# Mutating a nanobody against an Actinosynnema DUF306 protein

The starting design is a 115-residue nanobody (VHH), modelled lying across strands, loops and a helix of its target, a DUF306 domain-containing protein from Actinosynnema. Every structure and binding outcome below is a computer prediction, and none has been measured.

Target sequence: MPRPAAMTRLLLLAFLLTACGHAPASEPPPPRGAFTATAATSQGEPRPFAPGTEVRATFTDDGRLVVHGGCNTLSGQVDAGGGELTLTEPSTTEMACDDPRTEQDRFLTALLTATPTWRLDGDTLHLTTQDAGLTLTRD

Starting nanobody: QVQLQESGGGLVQPGGSLRLSCAASGSFSSILLVGWYRQPPGKQREWVATINSASNTKYADSVKGRFAISRDNAKNTVYLQMNDLKPEDTAVYYCNALTGRGSSWGQGTQVTVSS

In silico complex, binder last:
């Protein structure tokens, strides 16, 4: 005796697999892993990095952001929802450095505490505020 | 370098209001970000609200529309106005401030919402 119920259940499974494509997934996954900064802007103009420094940002699996700014390290918890980075429980190291590296740390801290928008295009991460931007490439 | 003192906690009935203060003192150049956090009994500390140097504010979903963060730069003080308080808002409330020279926590102020 054929079992028509098995055919009907198979069609329902195919329908459910097709319907999974209609789930609203409007939020991209948060950035993960390590990035190295390649460009910065301030007031719409290119801003050079302090000589001899490398700016690195790591988004950890447990939701922390760690930024090496060339003198100090800024870290904290980060929420990437809604296309914006919200930094909470921030901390920073307190090394004394020359003026260019200190000014770079302040630039990065101001950008990151201004709730920048973020966009990830392949391996390129863009962080943008009204007055500043940072472009980073995945390591 | 920066020292923080919270005040304004206490016992309040449900639906009541409190205003917390976070007063900053000591040696610092500017305050870049201030946050309020709370630790409910037996739970981990959780974020409540932040205000940055441009007075942009952000709130946790659980307090939106009931709490308001503000700052008075002349007094180096940040406030948390808490309205329509609920038993779930019972916690020790802490402030954290990020400056150009690092960050600091206050020692906390107890808020208890009970009949």
């Amino acid at each position: 005796m054929p079992r028509p119920a098995a055919m009907t259940r198979l069609l329902l499974l195919a329908f459910l697999l097709t319907a999974c494509g209609h789930a609203p997934a409007s939020e991209p996954p948060p950035p993960r892993g390590a990035f190295t900064a390649t460009a910065a802007t301030s007031q719409g103009e290119p801003r050079p990095f302090a000589p001899g420094t490398e700016v690195r940002a790591t988004f950890t699996d447990d939701g922390r952001l760690v930024v090496h700014g060339g003198c100090n390290t800024l870290s904290g918890q980060v929420d990437a929802g809604g296309g914006e980075l919200t930094l909470t429980e921030p901390s920073t190291t307190e090394m004394a450095c020359d003026d260019p590296r200190t000014e770079q740390d302040r630039f990065l801290t101001a950008l990151l505490t201004a709730t920048p928008t973020w966009r990830l295009d392949g391996d390129t991460l863009h962080l943008t505020t009204q007055d500043a931007g940072l472009t980073l490439t995945r390591d | 370098q920066v020292q923080l003192q919270e005040s304004g906690g206490g016992l309040v009935q449900p639906g009541g209001s409190l205003r917390l203060s976070c007063a900053a003192s000591g040696s610092f150049s500017s305050i870049l970000l201030v946050g309020w956090y709370r630790q409910p009994p037996g739970k981990q500390r959780e974020w409540v609200a932040t205000i940055n140097s441009a007075s942009n504010t952000k709130y946790a979903d659980s307090v939106k529309g009931r709490f308001a963060i503000s700052r008075d730069n002349a007094k180096n003080t940040v406030y948390l106005q808490m309205n329509d308080l609920k038993p779930e808002d019972t916690a020790v409330y802490y402030c954290n401030a990020l400056t150009g020279r690092g960050s600091s926590w206050g020692q906390g102020t107890q808020v208890t919402v009970s009949s």

Residues are numbered sequentially along each chain, without an antibody numbering scheme, and all mutations are in the nanobody.

In CDR1, Leu32 and Leu33 rest on the target's helical Thr109 and Thr113, respectively. In CDR2, Asn52 hydrogen-bonds to the backbone of target Thr113, while Lys58 forms a salt bridge with target Glu84 and lies against Thr86 and Thr115. CDR3 meets the target's Pro90, through packing by Leu98 and a hydrogen bond from Ser103 to the proline's backbone.

The nanobody's framework also takes part. Tyr37, Trp47 and Trp105 cover the target's Thr86, Thr88 and Glu89 between them, and Arg45 pairs with Glu89. This design is the first lead, and each step mutates the current lead and is compared with it.

## Step 1: L33V

L33V is expected to hurt badly. The nanobody's Leu33 sits against the target's Thr113, and with valine there the model cannot place the binder reliably. Valine is still hydrophobic, but it is shorter and branches next to the backbone, so it probably fails to fill the same space. The lead keeps leucine.

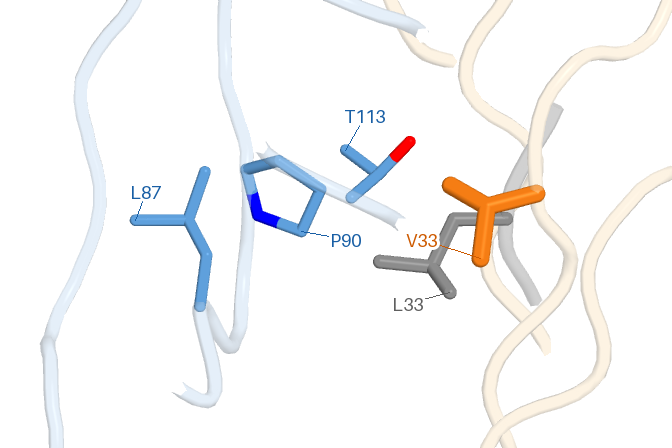
L33V beside the target's Leu87, Pro90 and Thr113, with the old side chain in gray, the new one in orange and target residues in blue. These views use one predicted model apiece and draw its polar contacts as dashes; some don't hold up in repeat predictions, and the text doesn't count them.

## Step 2: N52R

The predicted effect of N52R is strongly negative. The binder's Asn52 hydrogen-bonds to the backbone of target Thr113, whereas the arginine variant has no dependable docking position. A bond to backbone demands a particular distance and angle, and arginine is likely too long to supply them. Asparagine stays.

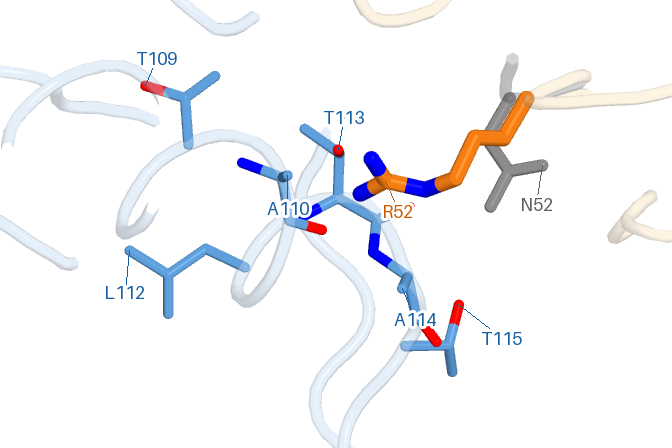
N52R laid onto the earlier pose, near the target's Thr109, Thr113, Ala114 and Thr115.

## Step 3: V34M and K58I

Together, V34M and K58I score far below the current lead, and both are dropped. The binder's Val34 has no consistent contact with the target, while its Lys58 supplies the salt bridge to target Glu84. Losing that charge could explain why no convincing complex forms, but a larger methionine might also disturb the nanobody's own packing.

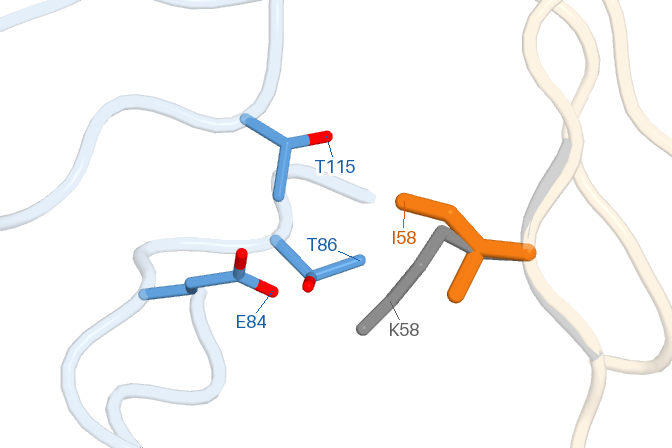
K58I laid onto the earlier pose, with the target's Glu84, Thr86 and Thr115.

## Step 4: L33N

L33N has a large negative predicted effect and is discarded. Asparagine is branched much like leucine, but it puts a polar amide where a hydrocarbon meets the target's Thr113, and the binder's placement becomes uncertain. Taken with valine, this suggests that the site needs both leucine's reach and its nonpolar surface.

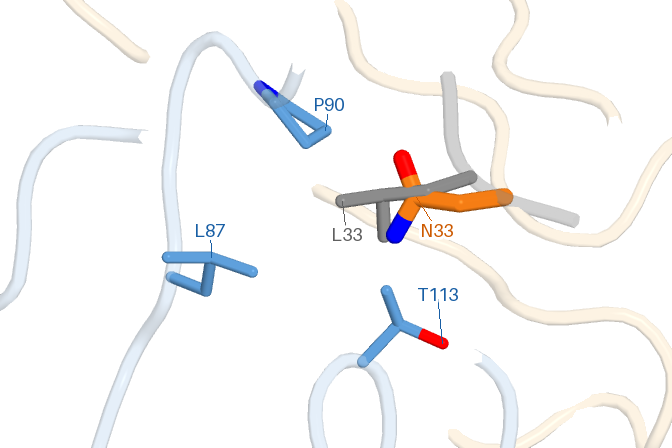
L33N next to the target's Leu87, Pro90 and Thr113.

## Step 5: K58T and G100L

Combining K58T with G100L is expected to hurt severely. Threonine cannot replace the binder's ionic link to target Glu84, and leucine adds bulk at a CDR3 glycine that has no regular contact with the target. The model finds no trustworthy arrangement, and either mutation could be responsible. Neither is kept.

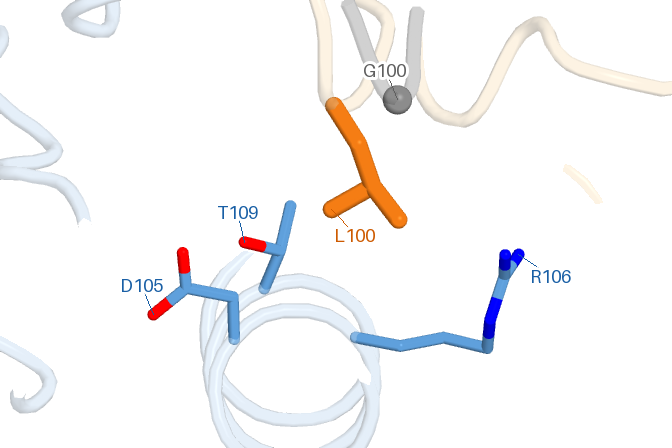
G100L near the target's Asp105, Arg106 and Thr109.

## Step 6: N52Q

N52Q scores far below the current lead, which stands. Glutamine keeps the amide of the binder's Asn52 and adds just one methylene, yet the docking is no longer well defined. As with arginine, extra length seems the likeliest problem for the hydrogen bond to the backbone of target Thr113.

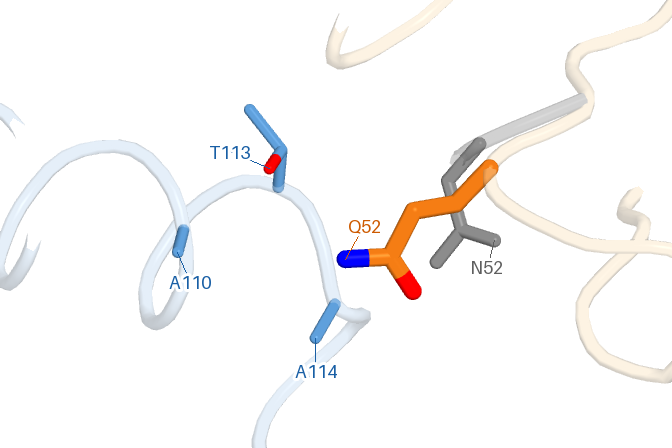
N52Q beside the target's Ala110, Thr113 and Ala114.

## Step 7: S103G

For S103G, the predicted effect is sharply negative. The binder's Ser103 hydrogen-bonds to the backbone of target Pro90, and the glycine variant settles into no clear binding mode. Removing the side chain may cost a polar anchor, loosen a CDR3 already rich in glycine, or both. Serine is retained.

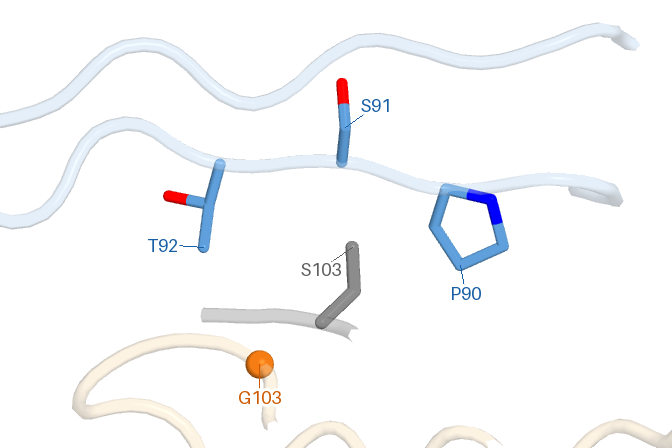
S103G alongside the target's Pro90, Ser91 and Thr92.

## Step 8: G100N

G100N scores above the current lead and takes its place. Neither glycine nor asparagine at this CDR3 position touches the target consistently, so direct contacts do not explain the gain. Elsewhere, the binder's Asn52 now also packs against target Thr113. One possibility is that replacing glycine restrains the loop and slightly reseats the nanobody.

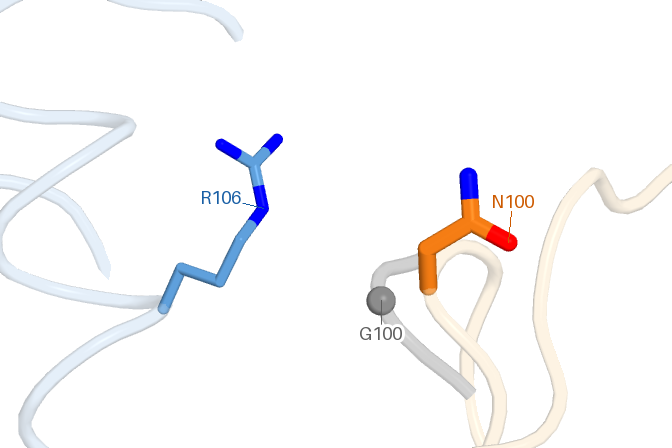
G100N with the target's Arg106.

## Step 9: K58L and S103P

The pair K58L and S103P is expected to hurt greatly, and the lead remains the G100N design. Leucine removes the binder's charge opposite target Glu84. Proline, which has neither a hydroxyl nor a backbone NH, cannot donate a hydrogen bond to target Pro90. With both links altered and no reliable complex to inspect, the blame cannot be divided.

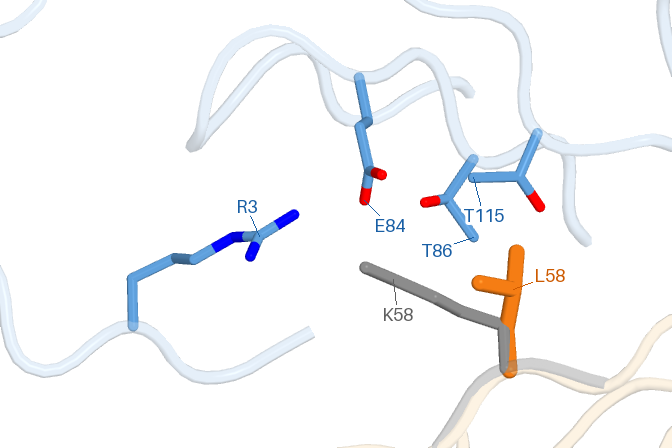
K58L laid onto the earlier pose, with the target's Arg3, Glu84, Thr86 and Thr115.

## Step 10: K58I

On its own, K58I scores far below the current lead and is set aside. The binder gives up the lysine that pairs with target Glu84 and leans on Thr115, and the model loses confidence in where it sits. In this background, a hydrophobic side chain apparently cannot make up for leaving Glu84 without a partner.

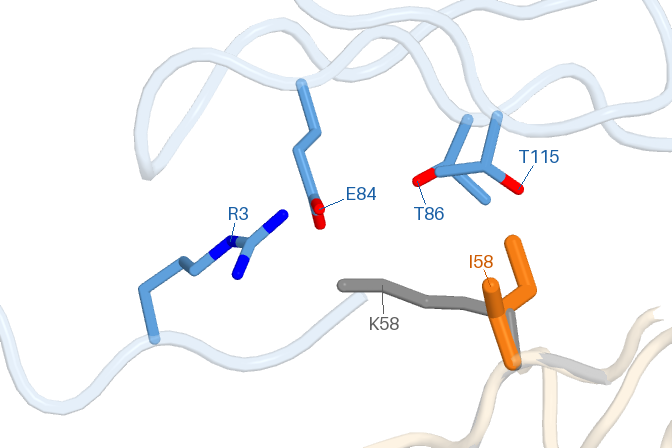
K58I laid onto the earlier pose, among the target's Arg3, Glu84, Thr86 and Thr115.

## Step 11: N56R and L98F

The predicted effect of N56R with L98F is positive, and both enter the lead. The binder's Asn56 has no lasting target contact, but Arg56 forms a salt bridge with target Glu84 and rests on Thr115. Where the binder's Leu98 reaches only target Pro90 and Thr92, Phe98 also meets Leu74, Ser91, Thr109 and Thr113. Its broad ring spans an uncharged patch between strand, loop and helix.

The binder's Leu32 gains contact with target Thr113, while its Tyr37, Asn52 and Trp105 lose packing against Thr88, Thr113 and Glu89, respectively. Both mutations look useful, but this step cannot separate their contributions.

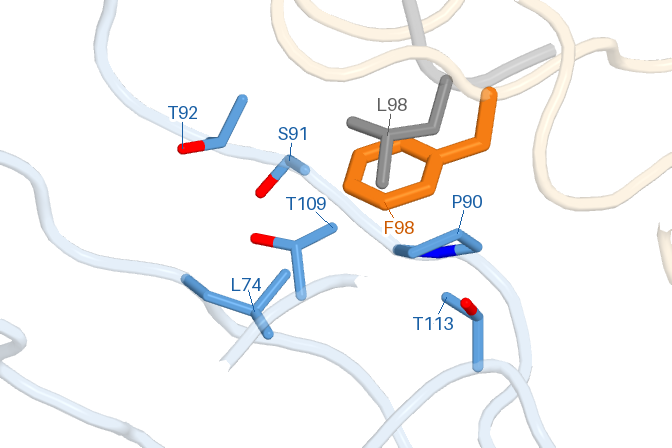
L98F among the target's Leu74, Pro90, Ser91, Thr92, Thr109 and Thr113.

## Step 12: K58I

Made in the lead carrying Arg56 and Phe98, K58I is expected to help and is carried forward. The binder's Ile58 packs against Asp79 and Thr86 on the target's strands, giving up the lysine's contacts with Glu84 and Thr115. This same mutation scores far below the lead in step 10. The likely difference is that the binder's Arg56 now serves Glu84, freeing position 58 for packing.

The rest of the interface adjusts. The binder's Asn52 gains a hydrogen bond to target Thr115, its Asn100 reaches target Arg106, and its Trp47 trades contact with target Thr86 for Glu89. Its Tyr37 and Ser103 lose their bonds to the target backbone.

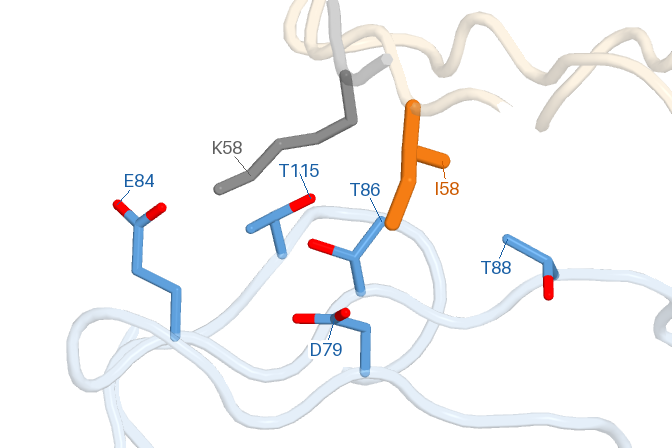
K58I with the target's Asp79, Glu84, Thr86, Thr88 and Thr115.

## Step 13: R56D

R56D scores far below the current lead, so arginine stays. Reversing the charge puts an acid opposite the target's Glu84, which should repel it. The nanobody is modelled in a different pose, with its Asp56 against target Thr60 and paired with target Arg64. A new salt bridge on another surface evidently does not compensate for the original site.

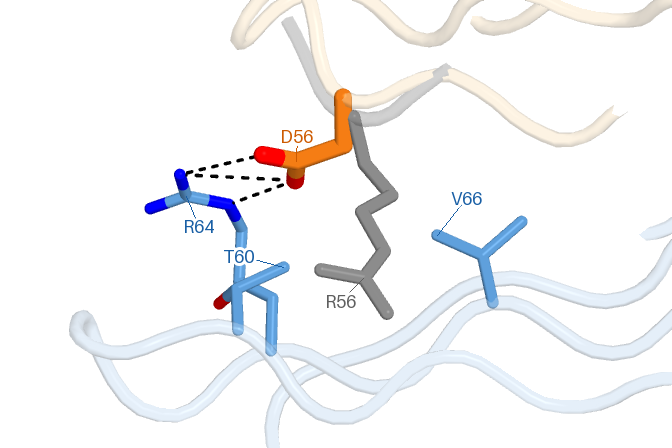
R56D near the target's Thr60, Arg64 and Val66, with the old binder laid onto the new pose.

## Step 14: L33F and F98Q

L33F and F98Q together have a strongly negative predicted effect, and neither is adopted. The binder's Leu33, which by now touches target Pro90 as well as Thr113, becomes bulkier. Meanwhile a flexible amide replaces the binder's Phe98 ring on the neighboring patch. No credible complex emerges, and crowding, lost packing or both could be the cause.

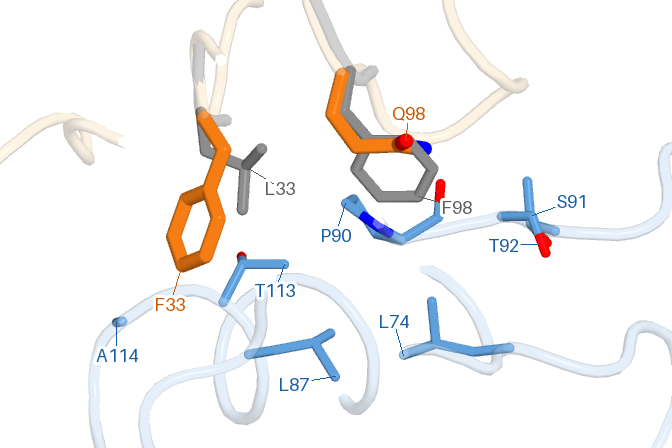
F98Q and L33F laid onto the earlier pose, near the target's Leu74, Leu87, Pro90, Thr92 and Thr113.

## Step 15: N100L

N100L is expected to hurt, and the lead keeps asparagine. The binder's Leu100 maintains contact with target Arg106 and adds Thr109, while its Arg56 comes away from target Thr115. Touching more of the helix brings no benefit here. A small polar side chain may suit this charged edge better, though the contacts do not settle the reason.

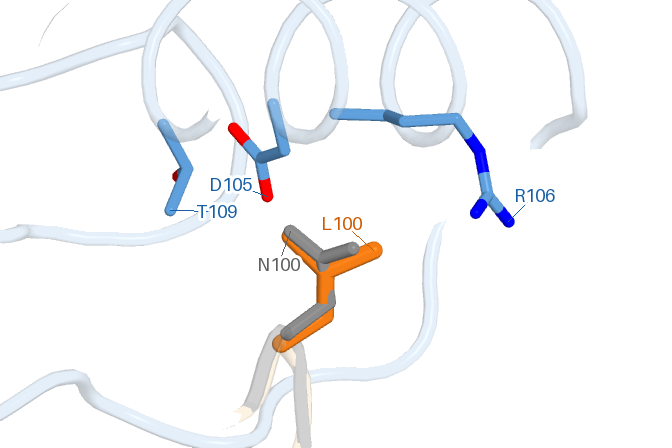
N100L beside the target's Asp105, Arg106 and Thr109.

## Step 16: L33F

Alone, L33F scores far below the current lead and is not kept. The ring is probably too large for the space the binder's leucine occupies against target Pro90 and Thr113, and the model offers no dependable placement. L33F is therefore enough to account for step 14, leaving the effect of F98Q unknown.

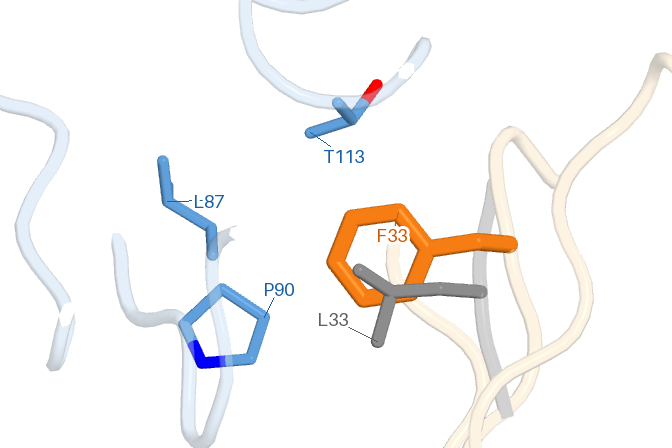
L33F against the target's Leu87, Pro90 and Thr113.

## Step 17: R56N

Restoring the original residue with R56N has a large negative predicted effect, so Arg56 remains. With isoleucine at 58, neither of these binder positions can now form a salt bridge to target Glu84, and the docking becomes unreliable even with Phe98 present. This supports the idea that Arg56 is what makes Ile58 acceptable.

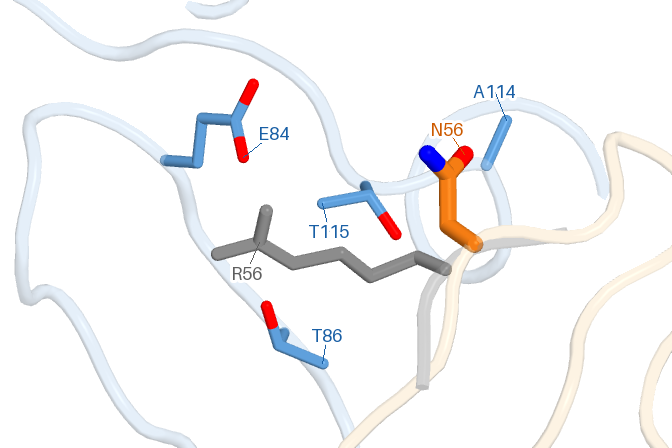
R56N near the target's Glu84, Thr86, Ala114 and Thr115.

## Step 18: S103N

S103N is expected to help, and it joins the lead. Since step 12, the binder's Ser103 has only grazed target Pro90, and Asn103 restores the hydrogen bond to that backbone. The longer polar side chain plausibly bridges a gap that serine no longer spans. The binder's Arg56 loses its packing on target Thr115 but keeps the salt bridge to Glu84.

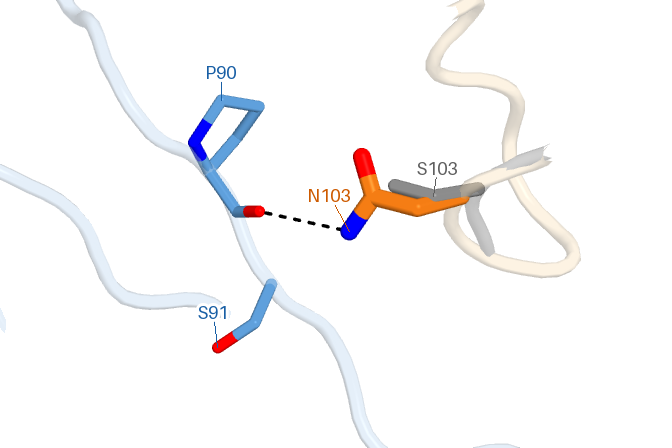
S103N with the target's Pro90 and Ser91.

## The final design

The best design carries N56R, K58I, L98F, G100N and S103N. It scores far above the starting nanobody, and its interface is predicted with confidence.

Final nanobody: QVQLQESGGGLVQPGGSLRLSCAASGSFSSILLVGWYRQPPGKQREWVATINSASRTIYADSVKGRFAISRDNAKNTVYLQMNDLKPEDTAVYYCNAFTNRGNSWGQGTQVTVSS

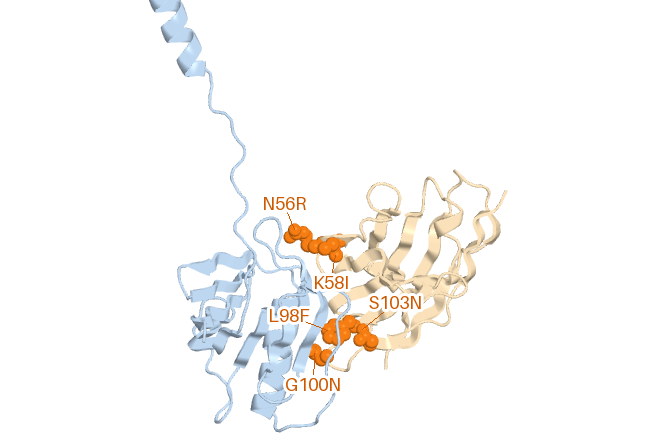
The whole final complex, with the target in pale blue, the binder in pale orange and the side chains that differ from the start as orange spheres.

## What this target wants from a binder

The predictions favor a positive charge facing the target's Glu84, supplied by either Lys58 or Arg56 of the binder. With Arg56 in place, they prefer isoleucine at 58, against target Asp79 and Thr86. Every variant with neither charge scores far below its lead.

Around the target's Pro90 and Thr113, the models favor well-fitted hydrophobic side chains. Binder position 33 prefers leucine to the smaller, polar and aromatic alternatives tried. Phe98 covers the widest patch, although its benefit is never isolated. The binder's Leu32 adds packing on target Thr113, and its framework Tyr37 and Trp47 cover the target's Thr88 and Glu89 region.

Asparagine is favored at the binder's polar positions: at 52 for the backbone of target Thr113 and for Thr115, at 103 for the backbone of target Pro90, and at 100 beside target Arg106. The predictions argue against longer side chains at 52, an acid at 56, leucine at 100 and glycine at 103.